# Substitutions in a minibinder against a Pseudomonas DUF1828 protein

The target was a DUF1828 domain-containing protein from Pseudomonas, possibly represented here by a single domain. Its site combined strands bearing aromatic and aliphatic side chains, a partly hydrophobic helical surface, and loops offering charged groups and backbone hydrogen bonds.

Target sequence: MDNISCNDFFERSGWHCQTIETGSRIATYISTPFTLRGGKSLDFYLFAEAGNLEFTDDGITLFALRSLGYPLGDKRNWRSLENIAIRHGFSLSDAGAFETVFIESELSIWGAKILRLFSSIATWEEDRFSEGDTDFSLTQEVELMLRAKDPTRHLDRNVLINVGGTGTHFDFLWGSTYVDSVTPTANAINARLRKALLVNKAEDPVDMLFIVDDRDKPTKADEEIAVLGDLAPTIRITDFEQFFSPGTH

Starting minibinder, 89 residues: MPKLDTEIIKEKIEALGYDPKDVTVDTLKALLDAHPELQLVQVVQFLFHQRLQNGASPELIEQWADYLKEYFGLDEDQKQEVIDRINRL

This is the structural model for those sequences.
Amino acid sequence: MDNISCNDFFERSGWHCQTIETGSRIATYISTPFTLRGGKSLDFYLFAEAGNLEFTDDGITLFALRSLGYPLGDKRNWRSLENIAIRHGFSLSDAGAFETVFIESELSIWGAKILRLFSSIATWEEDRFSEGDTDFSLTQEVELMLRAKDPTRHLDRNVLINVGGTGTHFDFLWGSTYVDSVTPTANAINARLRKALLVNKAEDPVDMLFIVDDRDKPTKADEEIAVLGDLAPTIRITDFEQFFSPGTH
Amino acid sequence: MPKLDTEIIKEKIEALGYDPKDVTVDTLKALLDAHPELQLVQVVQFLFHQRLQNGASPELIEQWADYLKEYFGLDEDQKQEVIDRINRL
């Protein structure tokens, strides 16, 4: 079985590639210039078979998106990505892999289709990020801000507590305060409203802080801060340093 | 020119004084302590390529997944997905 050379096709096109043995087969692993938020490259594998190339990302793109907080555990939420795949001549498998097969001599045509596929996926992510459907990258930013604000204060990540028999997740425990980072979308804010109500009804409520990302939609953020602020301390990410600059006592 | 994420991780491991061909849980601890910007997917893909190129016992894969579960705050289903991804292809 022939394998396609990294140097003959992809290095000339500015893509980075590597040959990998996968037990019974040899794959060409290719990284594209497209990235998801946080810097993960959109990658794929090619397997040569009898004049054909089998394309797969091995499901790594959907795994990356789920890891960034997009709600892709439910297969019903895959529909827009499946439509993107079909539009560009690919399929999205039940295992969550983008796949196709094409004739090796058509690689330049399919190279363009791969670019369009991954460009469309990157656009899909940008549209979803603007709607506030993920907070993984925001959470990393807020962690850096919390550590910079007070390097000596205890900081735990990804904390789960039991509030009135309900498991309740917070992004951080910062000293004695439970912190969530929040995009100003209806879904994200409503989830925090429900969480704050649960905590406030408990016999032993915990101290909460919500940090709302006001950088993209400041007017919407201010509206949501006003509502969420009735239930717990809530601040704009852009005002963060000012909030925790204590006076003398 | 973008470097492969797996090459970037190998370089970080070497810079910390570890062998990138013999990745243990201690290697992962040192890596993530020094490089908290690394995402779960980047580490999992590196470990997948590590298994393909250098092998990994089921016990070592479980140890990797246990540590990643602890570090990234995964639940049991997410831990199993990590194991499954490392074992693909």

In the starting model, helix 3 of the binder lay against target residues including Tyr45, Ile60 and Phe63. The binder's N-terminal region reached target His16 and Lys40, while helix 5 and the tail met target Asp58, Phe63 and Arg66. All structures and binding outcomes were computed rather than measured. Each variant was made from, and compared with, the best design so far.

## p.Leu4Ser

Tighter binding to the target was computed for p.Leu4Ser. In the binder's N-terminal loop, Leu4 had rested against target His16, Gln18, Tyr29 and Ser31. Serine kept only the His16 and Tyr29 contacts, while binder Glu7 gained one with target His16. The smaller side chain may have let neighbouring residues settle against the strands. The substitution was carried forward.

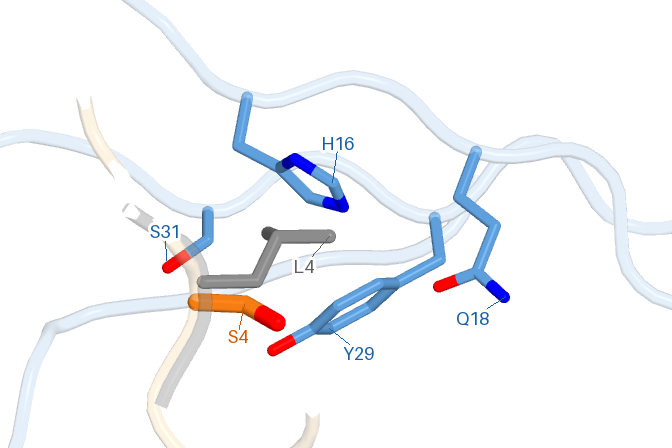
The p.Leu4Ser substitution, with the old side chain in gray, the new one in orange, and target His16, Gln18, Tyr29 and Ser31 in blue. Each close-up shows one of several predicted models, with close polar atoms joined by dashes; the text counts only contacts that most of the models share.

## p.Ser4Thr + p.Glu81Thr

What p.Ser4Thr + p.Glu81Thr produced was much weaker predicted binding. Binder Thr4 retained serine's partners, but in helix 5, Thr81 made a hydrogen bond to target Arg66 where glutamate had formed a salt bridge. The binder also shifted, and its Asp5 lost its bonds to target Lys40 and Ser41. Either substitution could have been responsible.

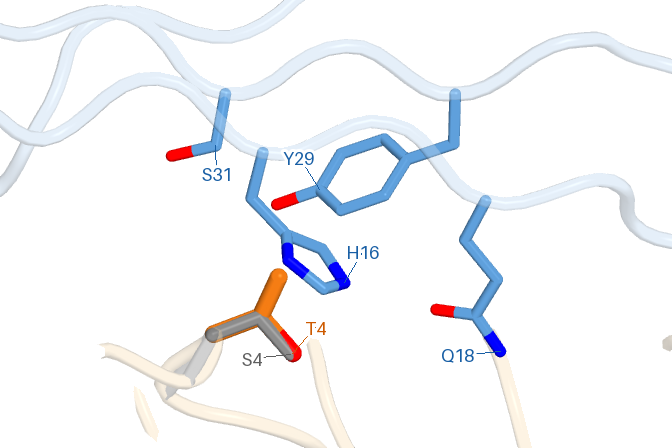
The p.Ser4Thr substitution beside target His16, Gln18, Tyr29 and Ser31, with the old binder superposed on the new pose.

## p.Arg85Trp

The p.Arg85Trp variant was predicted to be a worse binder. Arg85, in binder helix 5, had hydrogen-bonded to the backbone of target Asp58 and Gly59. Tryptophan lay against both, and against target Ile60 and Phe63, but made neither bond. Added bulk and the removal of a positive charge near target Arg66 apparently did not compensate.

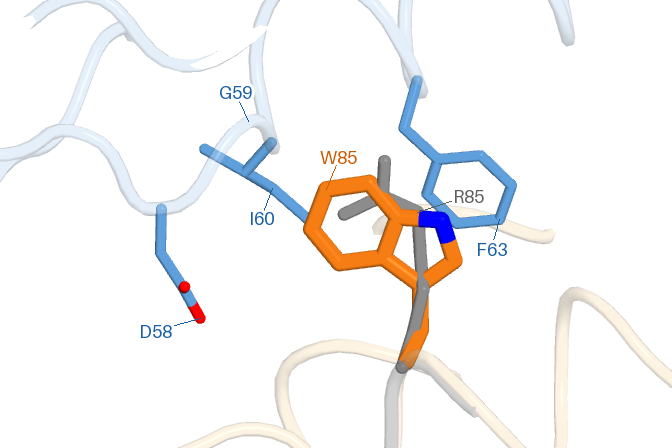
The p.Arg85Trp substitution with target Asp58, Gly59, Ile60 and Phe63.

## p.Gln63Lys + p.Val82Ala

Once p.Gln63Lys + p.Val82Ala was introduced, the modelled interaction persisted essentially unaltered. Neither binder position, in helices 4 and 5 respectively, touched the target consistently before or after, which probably explained the tolerance. The pair was not retained.

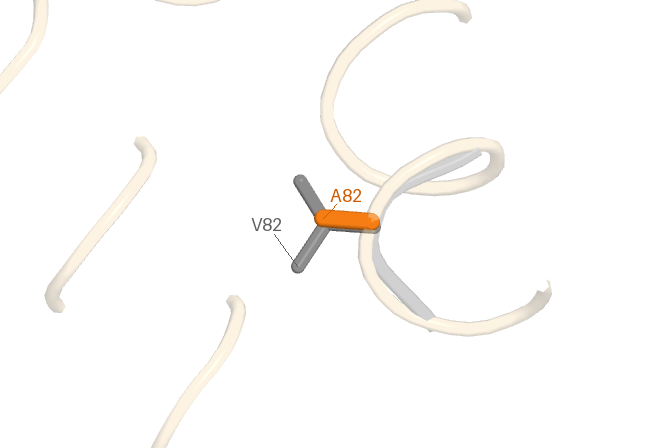
The p.Val82Ala substitution, with no target residue close enough to be drawn.

## p.Asp5Met + p.Phe48Tyr

In short, p.Asp5Met + p.Phe48Tyr was expected to bind far worse. Asp5, in binder helix 1, had formed a salt bridge with target Lys40 and hydrogen bonds with the side chain and backbone of target Ser41. Nonpolar methionine made no lasting contact, whereas binder Tyr48 met target Tyr45 as phenylalanine had. The lost carboxylate was the more evident explanation, although it was not tested separately.

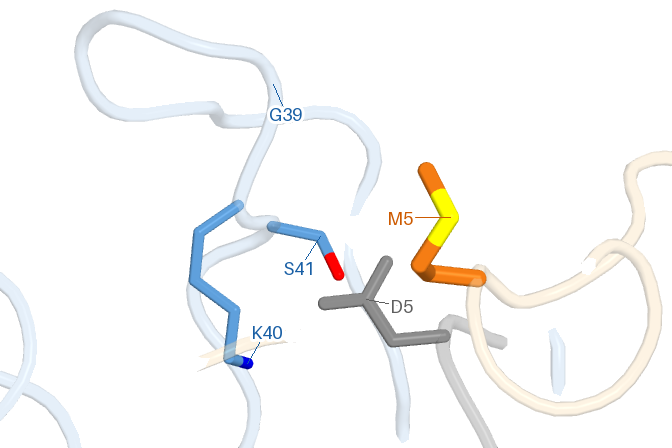
The p.Asp5Met substitution with target Gly39, Lys40 and Ser41.

## p.Glu7Phe + p.Gln39Arg

Weaker binding was computed for p.Glu7Phe + p.Gln39Arg. In binder helix 1, Glu7 had hydrogen-bonded to target His16, which phenylalanine only grazed. At binder loop position 39, arginine touched target Gly38 and Leu68 but lacked glutamine's bond to the Gly38 backbone. Each position thus surrendered a hydrogen bond, and either loss may have mattered.

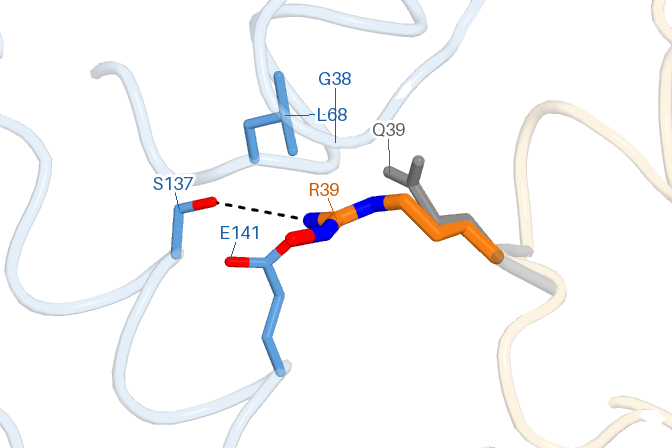
The p.Gln39Arg substitution with target Gly38, Leu68, Ser137 and Glu141.

## p.Ser4Tyr

The p.Ser4Tyr substitution produced weaker predicted binding. Tyrosine spread across target His16, Cys17, Gln18, Tyr29 and Ser31 and added backbone hydrogen bonds. However, binder Asp5 lost a bond to target Ser41, and binder Glu7 no longer rested against target His16. Together with the result for leucine, this suggested that bulk at position 4 gained contacts at its neighbours' expense.

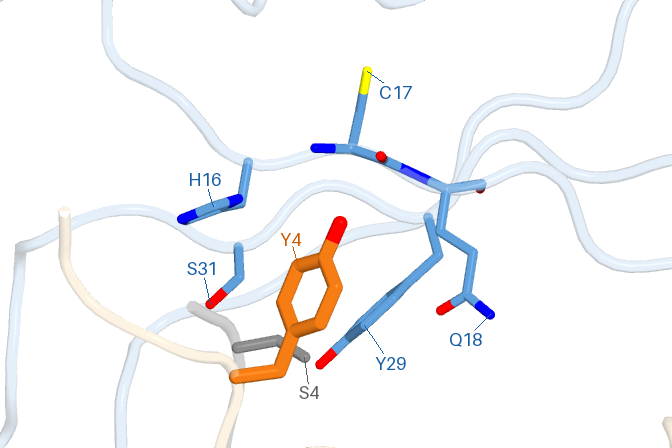
The p.Ser4Tyr substitution with target His16, Cys17, Gln18, Tyr29 and Ser31.

## p.Val41Phe

The p.Val41Phe variant was modelled as a far worse binder. Val41, in binder helix 3, had nestled among target Lys40, Ile60, Phe63 and Ala64. Phenylalanine left Ile60 and extended to target Ser67 and Leu68, while binder Asp5 lost its bonds to target Lys40 and Ser41. The ring was probably too large for the space valine had filled.

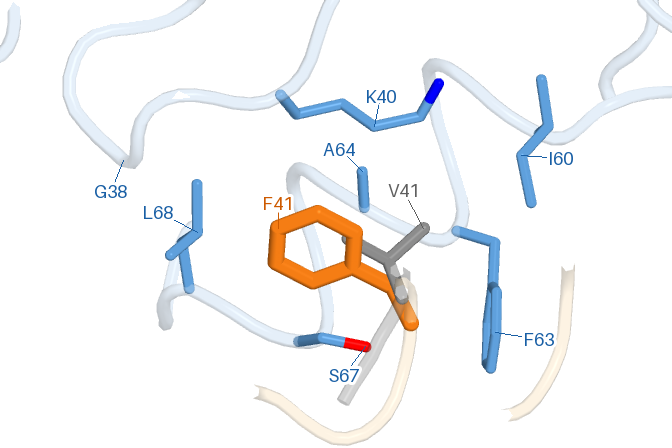
The p.Val41Phe substitution among target Lys40, Ile60, Phe63, Ala64, Ser67 and Leu68.

## p.Gln39Ala

Once p.Gln39Ala was introduced, the predicted interaction weakened. Binder Gln39 had touched target Gly38 and bonded to its backbone, whereas alanine made no persistent contact. With no other contacts changed, the result suggested that glutamine's reach and amide group were useful in this loop.

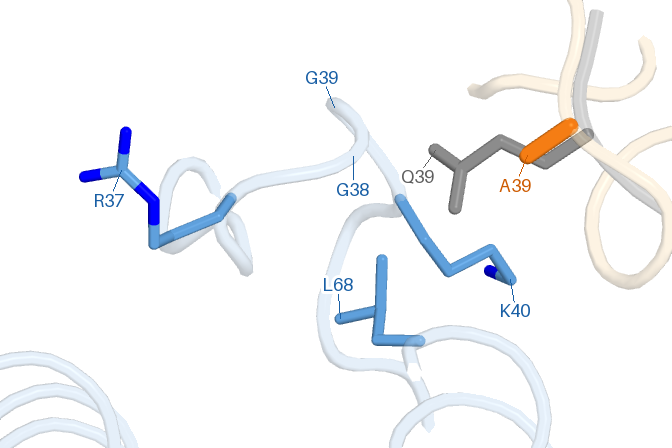
The p.Gln39Ala substitution with target Arg37, Gly38, Gly39, Lys40 and Leu68.

## p.Glu7Leu + p.Glu81Leu

For p.Glu7Leu + p.Glu81Leu, the expectation was worse binding. Binder Leu7 could not preserve the hydrogen bond to target His16. Binder Leu81 leaned on target Arg66 but gave up the salt bridge to it and the contact with target Phe63. Hydrophobic replacements appeared to suit these polar partners poorly, though their separate costs were unresolved.

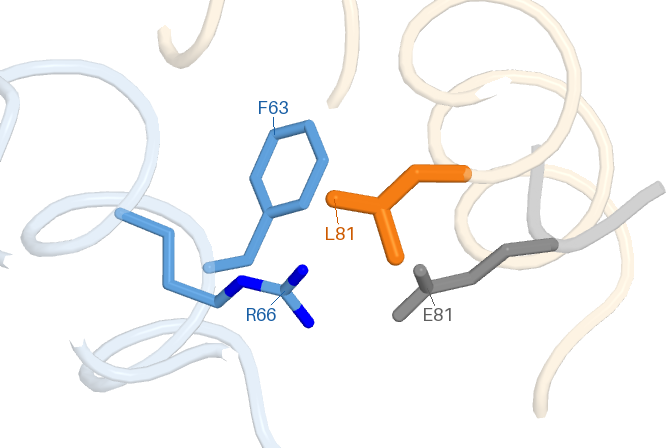
The p.Glu81Leu substitution with target Phe63 and Arg66.

## p.Asp5Glu + p.Arg85Gln

Tighter binding was computed for p.Asp5Glu + p.Arg85Gln. The longer binder Glu5 preserved aspartate's bonds to target Lys40 and Ser41 and added close packing against both. Binder Gln85 kept the bond to the target Asp58 backbone, lost that to Gly59, touched target Ile60 and removed a positive charge near target Arg66. Binder Val82 and Arg88 also gained contacts with target Phe63 and Ala95, respectively. Better reach, reduced repulsion or both may have helped, and both substitutions were carried forward.

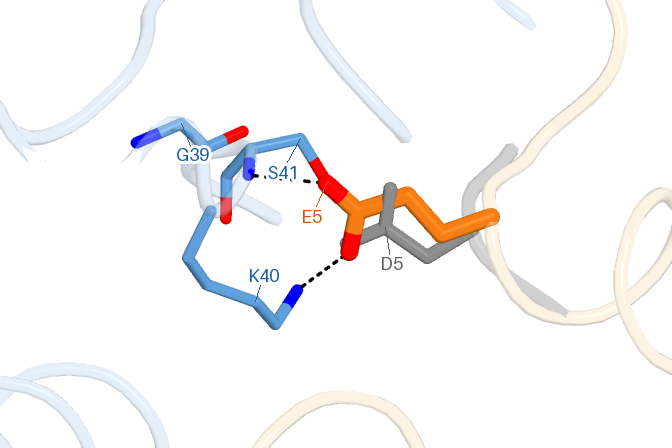
The p.Asp5Glu substitution with target Gly39, Lys40 and Ser41.

## p.Gln45Glu + p.Gln85Ser

What p.Gln45Glu + p.Gln85Ser produced was a large loss of predicted binding. Gln45, in binder helix 3, had hydrogen-bonded to target Lys40, Asp43 and Tyr45. Glutamate, lacking the amide's donor group, kept only the Tyr45 bond and placed a negative charge beside Asp43. Binder Ser85 lost the bond to target Asp58 and scarcely reached target Phe63. Both repulsion and shortening plausibly contributed.

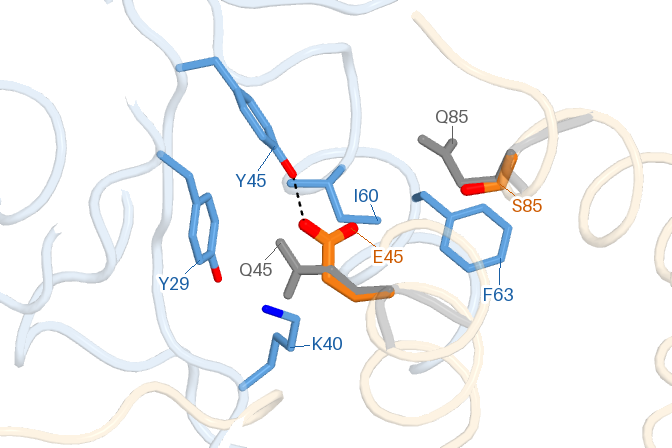
The p.Gln45Glu + p.Gln85Ser substitutions with target Tyr29, Lys40, Tyr45, Ile60 and Phe63.

## p.Glu5Ser + p.Arg88Lys

The p.Glu5Ser + p.Arg88Lys variant was a worse binder in the prediction. Binder Ser5 only brushed target Lys40, losing the salt bridge and the bonds to target Ser41. In the binder's tail, Lys88 still bonded to the backbone of target Ala95 but lacked arginine's salt bridge and hydrogen bond to target Asp58. Conserving the charge had not conserved the contacts, although either substitution could have caused the decline.

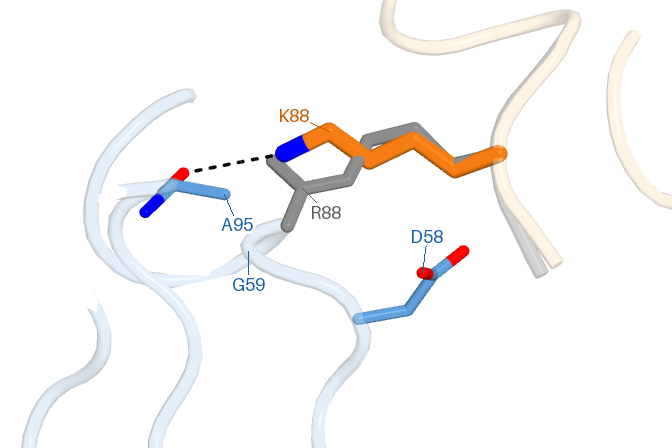
The p.Arg88Lys substitution with target Asp58, Gly59 and Ala95.

## p.Leu89Ala

Once p.Leu89Ala was introduced, the modelled interaction weakened greatly. The binder's terminal leucine had lain against target Tyr45, Phe47 and Asp58, with its backbone bonded to Asp58. Alanine held none of these contacts, and binder Arg88 lost its salt bridge to the same aspartate. Leucine therefore appeared to anchor the tail on an aromatic patch.

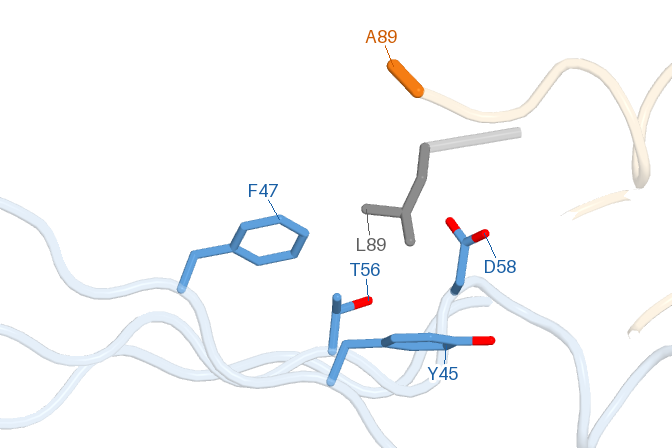
The p.Leu89Ala substitution with target Tyr45, Phe47, Thr56 and Asp58.

## p.Gln39Arg

In brief, p.Gln39Arg alone was expected to bind far worse. Arginine preserved the bond to the target Gly38 backbone, but the binder moved, with Glu5 losing its packing against target Ser41 and Glu81 against target Phe63. The local contacts did not explain so large an effect, which may have reflected this displacement.

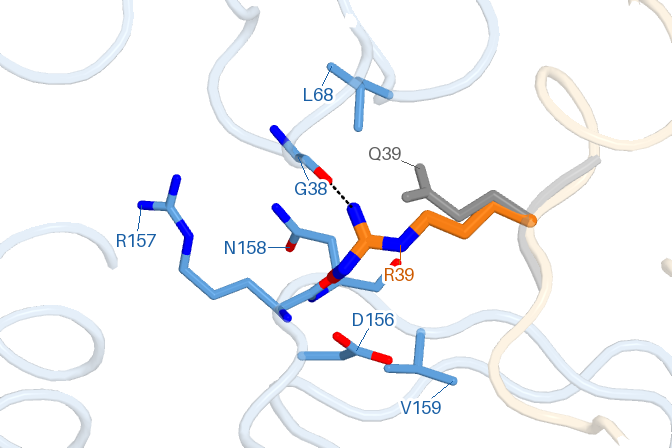
The p.Gln39Arg substitution with target Gly38, Leu68 and Asp156 to Val159, with the old binder superposed on the new pose.

## p.Pro2His + p.Val82Ala

Tighter binding was computed for p.Pro2His + p.Val82Ala. In the binder's N-terminal loop, Pro2 had touched target Gly14 and bonded through its backbone to target His16. Histidine instead made a backbone-to-backbone bond with Gly14, hydrogen-bonded to target Ser31 and the Thr32 backbone, and lay along target Ser31 to Pro33. Binder Ala82 largely withdrew from target Phe63. The histidine contacts offered a plausible explanation, but neither substitution was tested alone. Both were carried forward.

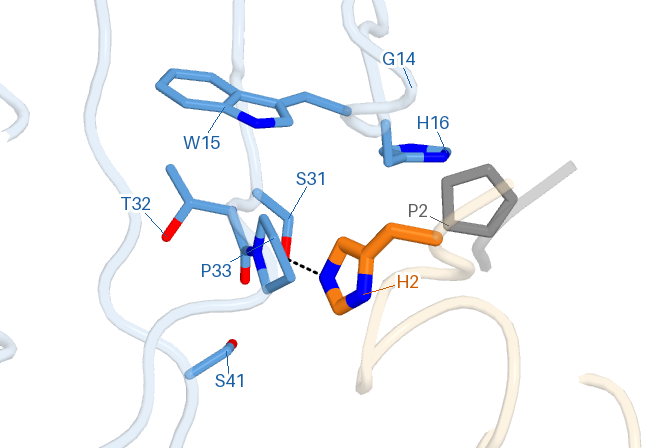
The p.Pro2His substitution with target Gly14, His16, Ser31, Thr32 and Pro33.

## p.Met1Tyr

The p.Met1Tyr substitution produced essentially unaltered predicted binding. The binder's first residue skimmed target Gly14 as methionine, and target Glu11 and Gly14 as tyrosine, apparently too lightly to matter. The substitution was not retained.

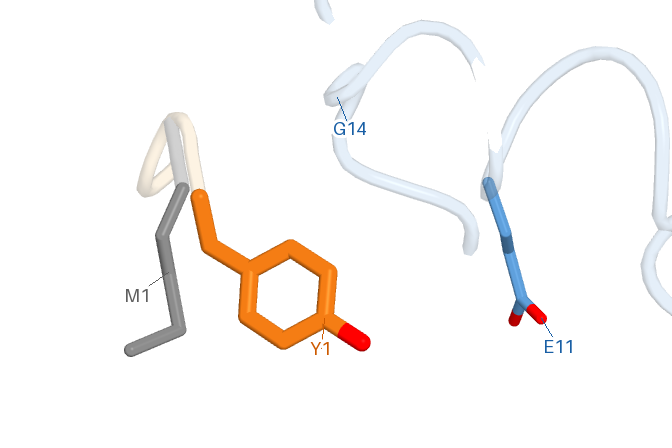
The p.Met1Tyr substitution with target Glu11 and Gly14.

## The resulting design and the target's preferences

The best design overall carried p.Pro2His + p.Leu4Ser + p.Asp5Glu + p.Val82Ala + p.Arg85Gln. It was predicted to bind far better than the starting design, with a confidently modelled interface.

Final sequence: MHKSETEIIKEKIEALGYDPKDVTVDTLKALLDAHPELQLVQVVQFLFHQRLQNGASPELIEQWADYLKEYFGLDEDQKQEAIDQINRL

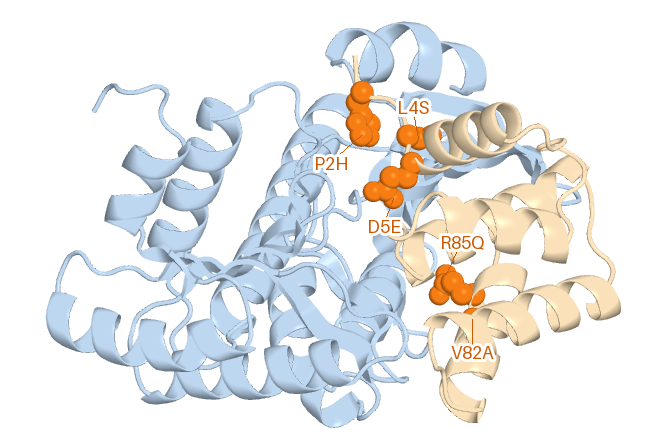
The whole final complex, with the target in pale blue, the binder in pale orange and the side chains that differ from the start as orange spheres.

In binder helix 3, the predictions favoured a compact hydrophobic Val41 against target Ile60 and Phe63, and a neutral amide, Gln45, between target Lys40 and Asp43. Binder Leu40, Val44, Phe48, His49 and Leu52 completed this face but were never varied individually. In the adjoining loop, binder Gln39 was preferred to both alanine and arginine.

Near the binder's N-terminus, the favoured combination was a hydrogen-bonding His2, a small Ser4, and acidic Glu5 and Glu7, with Glu5 engaging target Lys40 and Ser41. Near its C-terminus, it was an acidic Glu81 opposite target Arg66, Gln85 and Arg88 bonded to target Asp58, and a hydrophobic Leu89 on target Tyr45 and Phe47. Preferences drawn from paired substitutions remained less certain.

The predictions disfavoured aromatic bulk at binder positions 4, 41 and 85, truncation at 39 or 89, and variants that removed salt bridges or made position 45 acidic. Overall, they favoured side chains that fitted the available space and preserved the surrounding polar bonds over those that merely touched more of the target.